The target was CutA, a divalent-cation tolerance protein from Pseudomonadota. Its binding site combined strands bearing aromatic and acidic side chains with neighbouring loops and helix edges, and the binder was a 71-residue minibinder with three helices. Nothing was tested at the bench: all structures and effects on binding were predicted by a model.

Target sequence: MAVLIVFSTFPDTASARKAAGRLVEEGAAACASILPGVSSIYRWQGKIEESSEVLLMIKTTQDAYTRLESSLMGCHPYELPEILAVRTEAGLPGYLEWVAEATAHNNK

Starting binder: QRYGRLSEGEQERLRRRMRRDFRRLYREARRGADEAATDREADRLVRKYGRYFPPRAFAGIRAVLEAERRQ

Computed backbone of the complex, before any changes:
Amino acid sequence: MAVLIVFSTFPDTASARKAAGRLVEEGAAACASILPGVSSIYRWQGKIEESSEVLLMIKTTQDAYTRLESSLMGCHPYELPEILAVRTEAGLPGYLEWVAEATAHNNK
Amino acid sequence: QRYGRLSEGEQERLRRRMRRDFRRLYREARRGADEAATDREADRLVRKYGRYFPPRAFAGIRAVLEAERRQ
Repeated sequence: MAVLIVFSTFPDTASARKAAGRLVEEGAAACASILPGVSSIYRWQGKIEESSEVLLMIKTTQDAYTRLESSLMGCHPYELPEILAVRTEAGLPGYLEWVAEATAHNNK
Repeated sequence: QRYGRLSEGEQERLRRRMRRDFRRLYREARRGADEAATDREADRLVRKYGRYFPPRAFAGIRAVLEAERRQ
């Protein structure tokens, strides 16, 4: 049962907070941290653009990822949101166990 | 008018409408619709919804459109 950190960016804190709450309430994530003050720099239509965004850092499991992605797609305000997962190399065992328990099917 | 300034009901209706519009665009591209026409529609949708979101919200749309054309 691999623990994943999933990153997703949002246009404002309110939308990130709403998504974070939903993911945790549904058991799709054990925890979602809201990081404001992000600047995203990228090329758009031949020019370099900069946008102020909010980063959501989500702790979940590989088993819960598909459910997490579906929930995010249902509430994320962007048409094509950034949703990227990385596999954790190591973690404190008790914390890893908690993430697995919090995201298990039928978590109550 | 920025997305965050809309009420919750307005936000949900906007997201639903936007998803429907882009889904229709992708379906037309998959069915072999004229590429210039679907490129123009993609640009139109980005302008239509761009008042609510930064350009980053749409950054991958052209890649998705191209992928649909290959199907």

At the outset, the binder's first helix lay along the target's stretch from Met73 to Glu79. The loop between its second and third helices reached across the target's Tyr42, Trp44 and Tyr78, and the third helix rested on the target's Glu79 and Leu80. Each round made one or more replacements in the best design so far, called the parent sequence.

Round 1 introduced Y3I/M18I/A57L, and owing to these replacements the complex was predicted to weaken. In the parent, the binder's Tyr3 had rested on the target's Pro77 and its Met18 on Glu79. Binder Ala57 had lain against target Tyr78, close enough for a backbone hydrogen bond with Leu80. The variant could not be placed reliably. Leucine may have crowded that close approach, but the three changes could not be separated here.

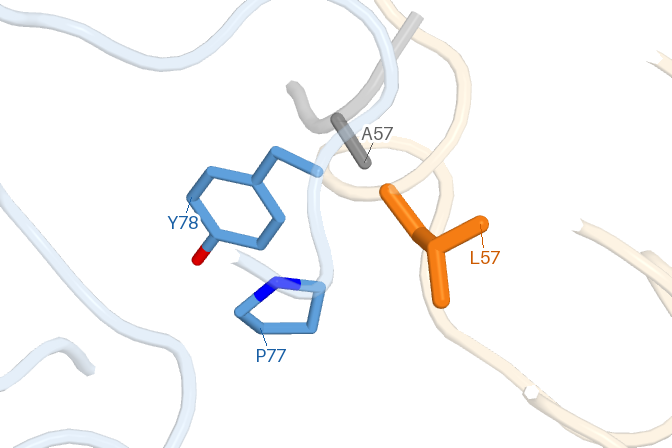
A57L beside target Pro77 and Tyr78, with the old side chain gray, the new one orange and target residues blue, as in all close-ups. Each close-up shows one of several predicted models, with close polar atoms joined by dashes; the text goes by what most predictions agree on, which may be fewer bonds.

The outcome of F53H/P55D/I61T in round 2 was a predicted loss of binding, with no dependable pose. All three replacements made nonpolar contacts more polar: binder Phe53 had covered target Pro77 and Tyr78, Pro55 had met Trp44, and Ile61 had leaned on Glu79. Together they plausibly gave up hydrophobic packing and brought a negative charge toward an already acidic surface.

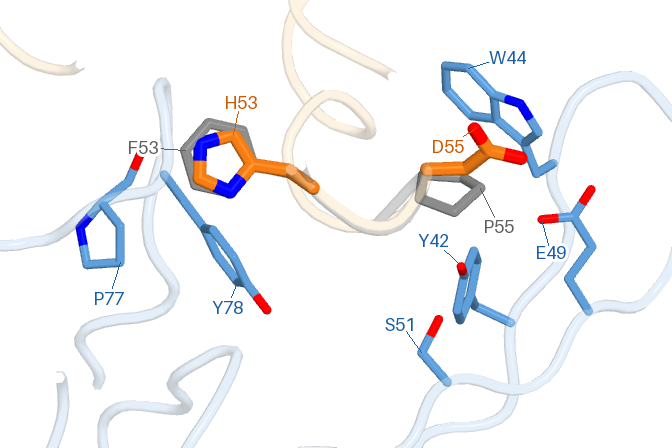
P55D and F53H with target Tyr42, Trp44, Glu49, Pro77 and Tyr78.

In the P55Y variant of round 3, modelled recognition of the target was essentially intact. Like the proline, the binder's new tyrosine lay against target Trp44, and it added contact with Glu49 and a backbone hydrogen bond to Tyr42. Elsewhere, binder Tyr3 reached target Pro11 while binder Val64 left target Leu80. There was evidently room for a ring but no net benefit, and the parent sequence was kept.

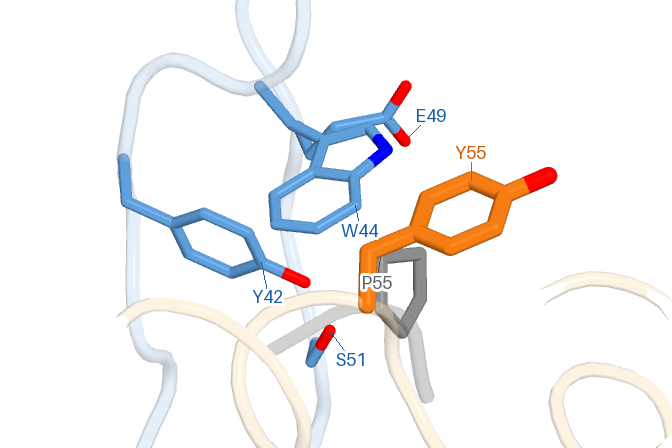
P55Y among target Tyr42, Trp44, Glu49 and Ser51.

Round 4's R19I/F58K/G60R mutant was expected to bind far less avidly than the parent sequence, and its position on the target was uncertain. Isoleucine could not supply the hydrogen bond from binder Arg19 to the backbone of target Met73. Lysine replaced the ring that had met target Trp44, and a bulky arginine replaced a glycine that had only grazed target Leu80. Any of these could have contributed.

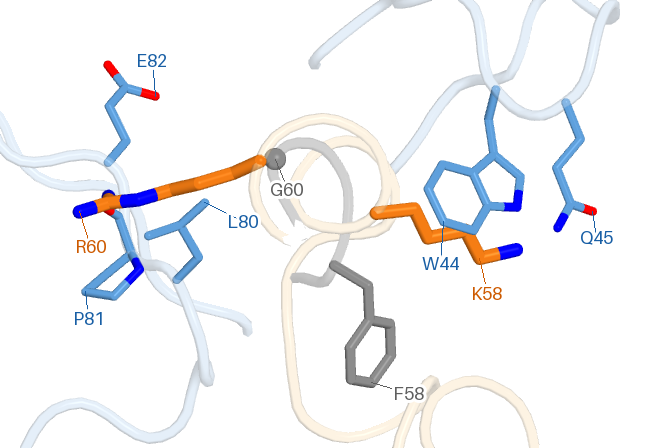
F58K and G60R, laid onto the earlier design's pose, with target Trp44, Leu80 and Glu82.

Round 5 tried F58A alone, and its computed binding strength was far lower than that of the parent sequence. Binder Phe58, in the loop before the third helix, had lain against target Trp44, and with only a methyl group there no convincing complex emerged. The ring probably provided packing or supported the loop's shape. Its loss may also have been enough to explain round 4.

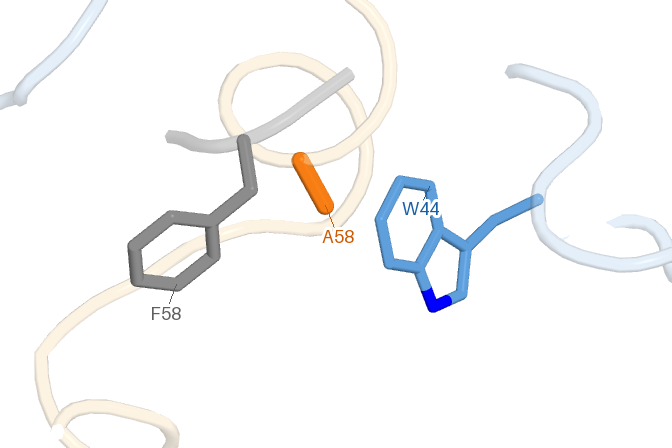
F58A, laid onto the earlier design's pose, beside target Trp44.

Owing to R15F/Y26K in round 6, the modelled complex weakened greatly and had no well-defined arrangement. Both positions lay in the binder's first helix, where Arg15 had touched target Cys75 and Pro77 near the like-charged Lys18, and Tyr26 had skimmed target Glu79. Removing a repulsion and offering lysine to an acid both looked chemically reasonable, so the contacts did not explain the result.

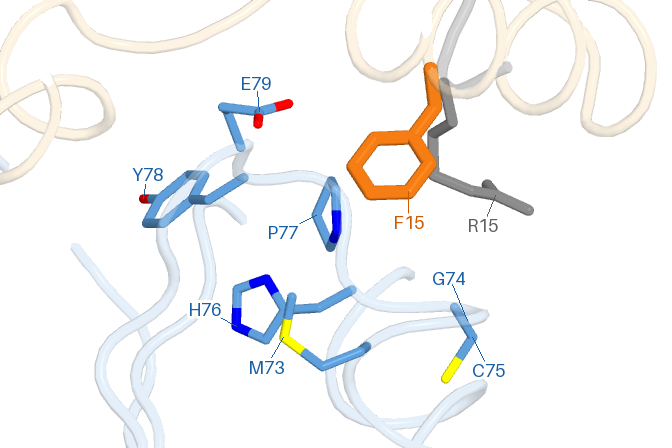
R15F, laid onto the earlier design's pose, along the target stretch from Met73 to Glu79.

Round 7 brought R15N/R19Y/F22Y, and the outcome was a loss of predicted binding. These replacements in the first helix shortened the side chain over target Pro77, removed the arginine bonded to the backbone of target Met73, and added a hydroxyl to the ring against target Glu79. With no trustworthy pose, their separate effects remained unknown, and the starting design was still the parent.

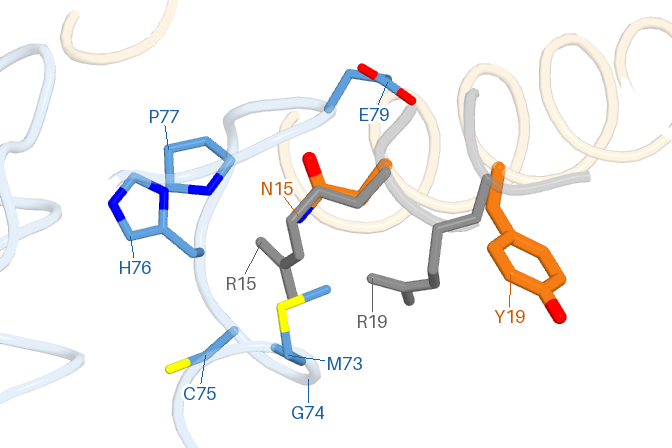
R15N and R19Y facing target Met73, Cys75, Pro77 and Glu79.

In round 8, with the R5E/R56K variant, predicted recognition of the target was better, and it became the parent sequence. The binder's Lys56 preserved the arginine's salt bridges with target Glu53 and Glu82, its hydrogen bond to Thr9 and its backbone bond to Tyr42, though not its contact with Ser40. Binder Tyr26 gained a hydrogen bond to target Glu79, while binder Val64 slipped off target Leu80. Position 5 made no lasting contact before or after. The acidic pair thus accepted either cation, but the contacts did not reveal which replacement helped.

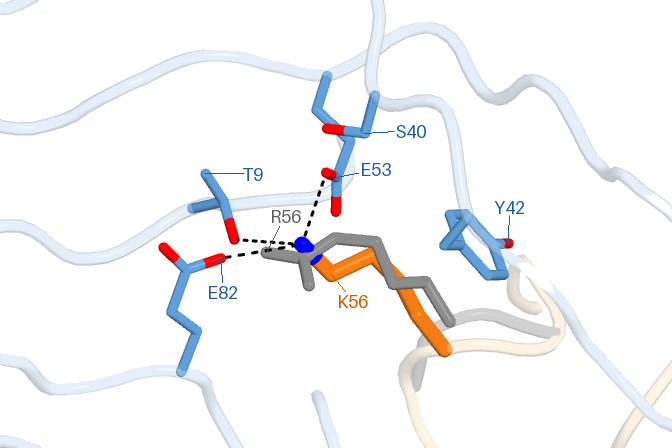
R56K with target Thr9, Ser40, Tyr42, Glu53 and Glu82.

The A57L mutant of round 9 was predicted to bind much less avidly than the new parent sequence. This isolated one replacement from round 1, and again no reliable pose was found. Binder Ala57 had fitted against target Tyr78 while pairing its backbone with that of Leu80. Such pairing needs the chains to come close, and a branched leucine probably held them apart.

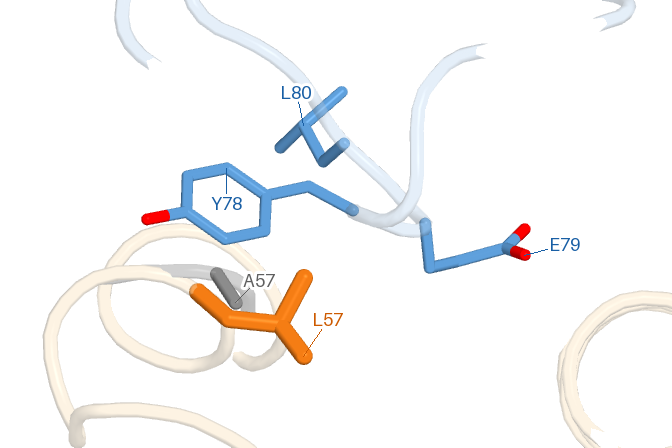
A57L next to target Tyr78, Glu79 and Leu80.

For P55T/F58L/A59M in round 10, modelled binding strength fell far below that of the parent sequence, and the binder could not be positioned with confidence. In this parent, binder Pro55 had touched target Tyr42, Trp44 and Glu49, Phe58 had rested on Glu79, and Ala59 had just brushed Trp44. Losing the ring at position 58 was a reasonable suspect after round 5, although the other two loop changes could not be excluded.

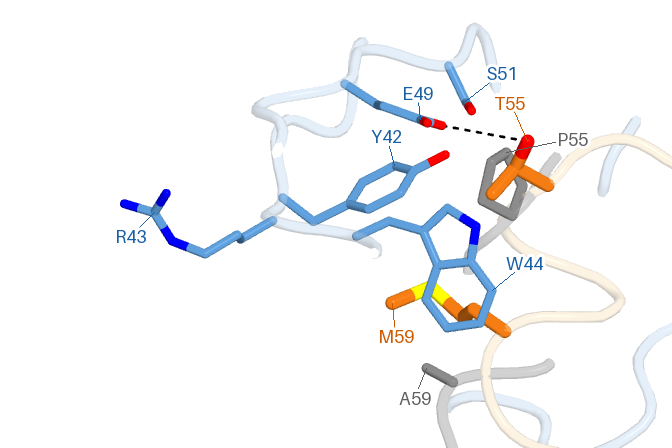
P55T and A59M near target Tyr42, Trp44 and Glu49.

With P55W in round 11, the complex was predicted to hold about as well as before. The binder's tryptophan behaved like the earlier tyrosine, lying against target Trp44 and Glu49 and making a backbone hydrogen bond to Tyr42. The bond between binder Tyr26 and target Glu79 disappeared. Extra aromatic surface here again seemed to bring no advantage, so proline stayed.

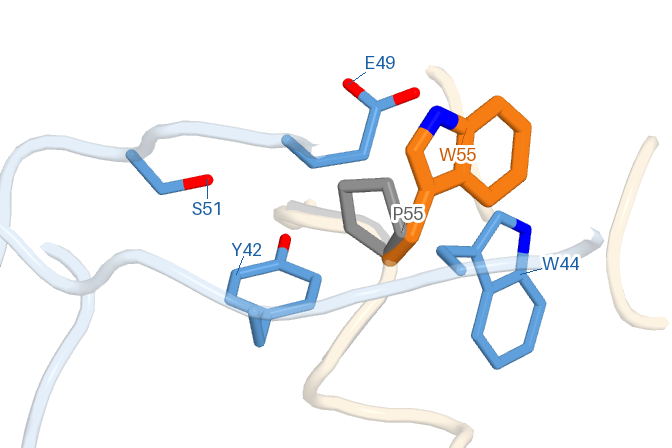
P55W with target Tyr42, Trp44, Glu49 and Ser51.

The outcome of I61F in round 12 was a computed loss of binding. Ile61, in the binder's third helix, had packed against target Glu79, whereas phenylalanine made only glancing contact with Leu80. Binder Phe58 regained contact with target Trp44, but that did not compensate. The flat ring apparently fitted this spot less well than the branched aliphatic chain.

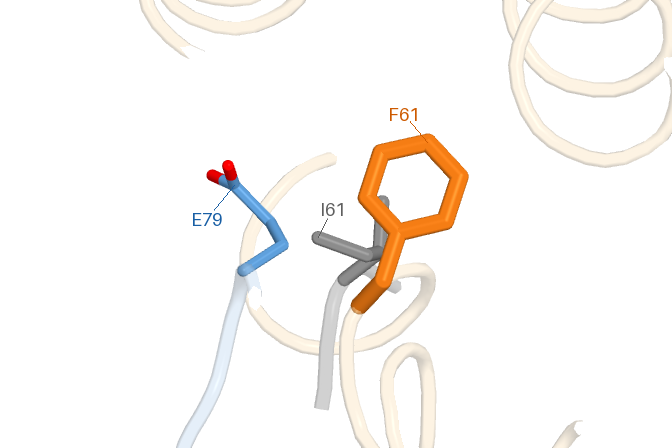
I61F beside target Glu79.

In round 13's A59L variant, modelled recognition improved, and it was carried forward as the parent sequence. Where the binder's alanine had scarcely reached target Trp44, leucine settled against both Tyr42 and Trp44. Binder Val46 also met target Trp44, Lys56 reached Ser40, and Ala57 added a backbone hydrogen bond with Glu79, although the Tyr26 bond to Glu79 was lost. This single replacement suggested that leucine filled spare room beside the target's aromatic rings and seated the whole loop more closely.

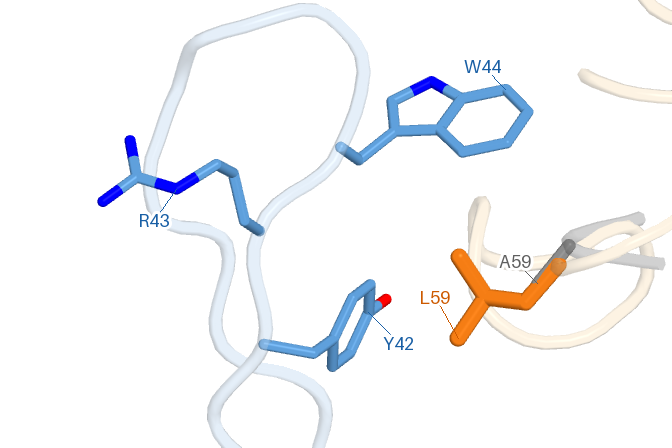
A59L with target Tyr42, Arg43 and Trp44.

The R15I/Y26R/R62K mutant of round 14 was expected to bind more avidly than the parent sequence, and took its place. Binder Ile15 kept the contact with target Pro77 using a wholly nonpolar side chain, and Arg26 formed a salt bridge with target Glu79, which the tyrosine had hardly touched. Position 62 still had no stable contact, and binder Ile61 shifted from target Glu79 to Leu80. The changes at 15 and 26 were both plausible contributors, though neither was isolated. Round 6 had put phenylalanine and lysine at these positions, so side-chain shape may have mattered beyond hydrophobicity and charge.

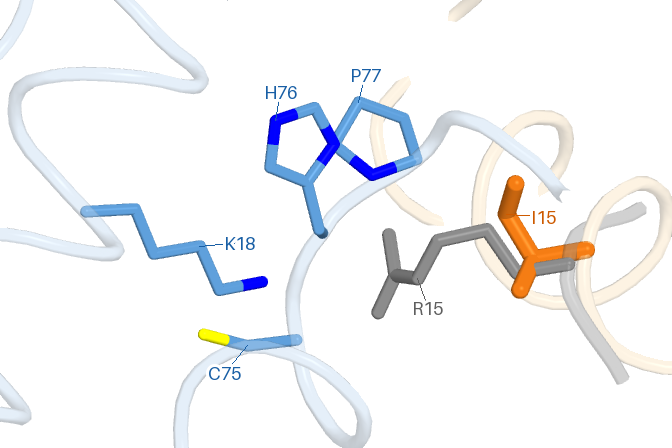
R15I with target Lys18, Cys75, His76 and Pro77.

Round 15 tested I15R/L59A/I61V, whose predicted binding strength was lower than that of the parent sequence. The restored binder Arg15 still touched target Pro77 but brought its positive charge near Lys18. Ala59 gave up the packing on target Tyr42 and Trp44, and the shorter Val61 only skirted Glu79 and Leu80. The contacts of binder Val46 with target Trp44 and of Lys56 with Ser40 also vanished. This agreed with round 13 on the value of Leu59, although all three changes may have carried a cost.

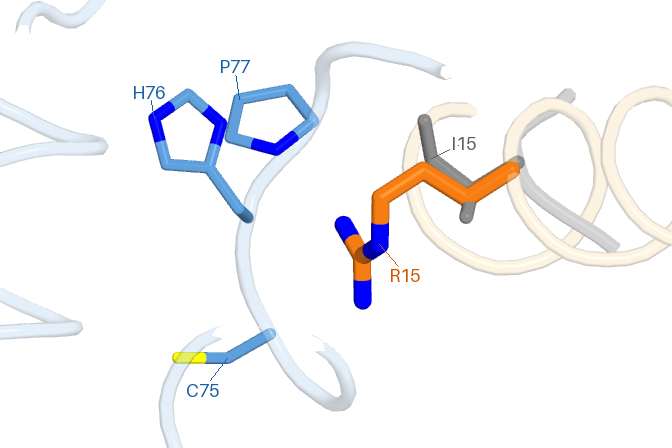
I15R beside target Cys75, His76 and Pro77.

Owing to Y3M/F53N/A57L in round 16, the predicted complex weakened sharply, leaving no credible pose. Binder Tyr3 and Phe53 had both rested their rings on target Pro77, with Phe53 also covering Tyr78. Binder Ala57 had by then paired its backbone with both target Glu79 and Leu80. Since A57L alone had been so costly in round 9, this result said little about the two lost rings.

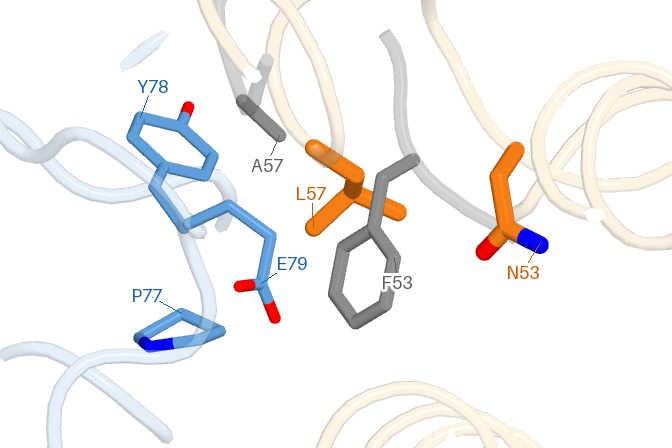
A57L and F53N with target Pro77, Tyr78 and Glu79.

The outcome of Q1R/G4S in round 17 was no real change in modelled binding, and the parent sequence was retained. Near the binder's N-terminus, Ser4 touched and hydrogen-bonded to target Asp12, which glycine had barely approached, and binder Tyr3 extended onto target Pro11. Position 1 made no persistent contact. A hydrogen bond in a terminal loop may earn little because it competes with water.

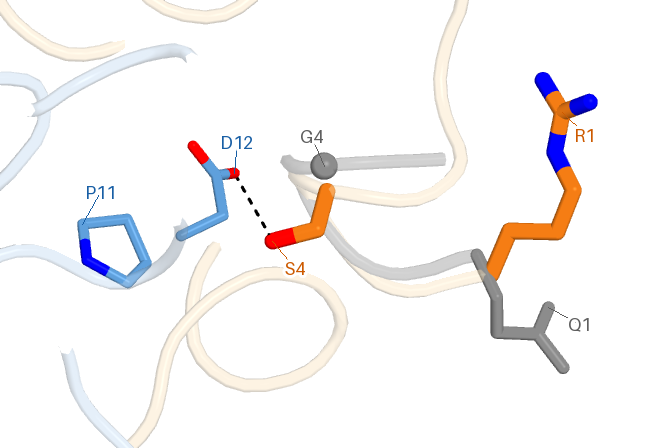
G4S and Q1R with target Pro11 and Asp12.

In the G4S/R31A/V46L variant of round 18, predicted recognition was better, and it became the parent sequence. Binder Ser4 again bonded to target Asp12, and Tyr3 again reached Pro11. Leu46, in the binder's second helix, lay against target Trp44 as valine had, while position 31 in the first helix had no regular contact either way. Because the serine's contacts had brought no net gain in round 17, a fuller fit of leucine against the tryptophan was a plausible explanation, though an indirect effect of R31A remained possible.

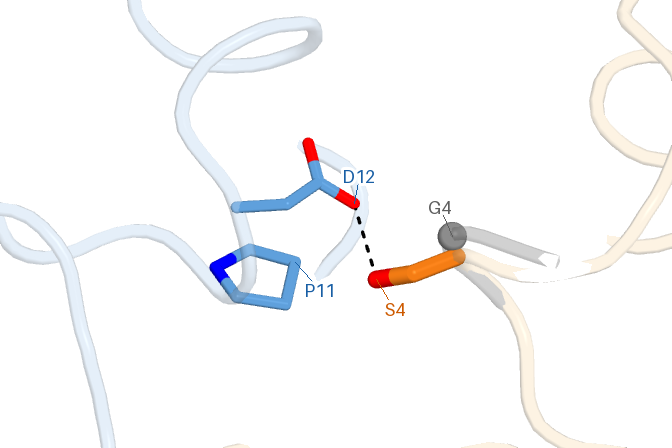
G4S beside target Pro11 and Asp12.

That variant was the best design overall, with a confidently modelled interface and predicted binding far better than at the start. It carried G4S/R5E/R15I/Y26R/R31A/V46L/R56K/A59L/R62K.

Final binder: QRYSELSEGEQERLIRRMRRDFRRLRREARAGADEAATDREADRLLRKYGRYFPPKAFLGIKAVLEAERRQ

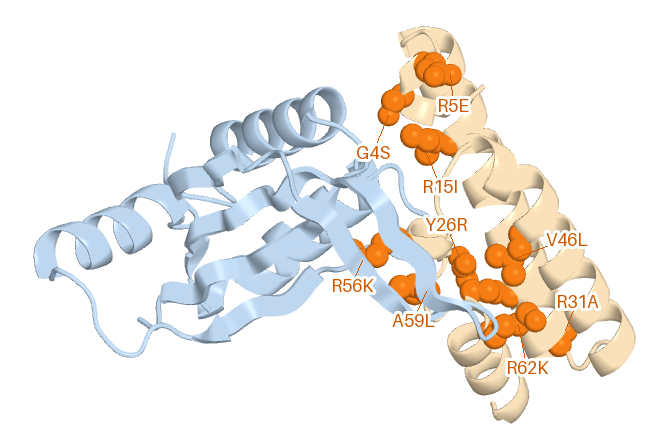
The whole final complex, with the target pale blue, the binder pale orange and side chains that differ from the start shown as orange spheres.

For this target, the predictions favored a close-fitting binder loop from position 53 to 59. The clearest preferences, each shown by a single replacement, were a small alanine at 57 where the backbones paired, a bulky phenylalanine at 58, and leucine at 59 against target Tyr42 and Trp44. In the following helix, isoleucine at 61 was preferred to phenylalanine. The best design also kept Phe53 over target Pro77 and Tyr78, and a positive charge at 56 for target Glu53 and Glu82. Position 55 accepted proline, tyrosine or tryptophan about equally.

Support for the surrounding positions came only from combined replacements. The favored binder placed Tyr3 and Ile15 on target Pro77, Arg19 at the backbone of target Met73, Gly74 and His76, Met18, Phe22 and Arg26 around target Glu79, and Leu46 on target Trp44. Binder Ser4 and Glu8 added polar contacts with target Asp12 and Lys18. The predictions argued most strongly against enlarging Ala57 or stripping the ring from Phe58, and more tentatively against making the nonpolar contacts polar or placing a positive charge near target Lys18.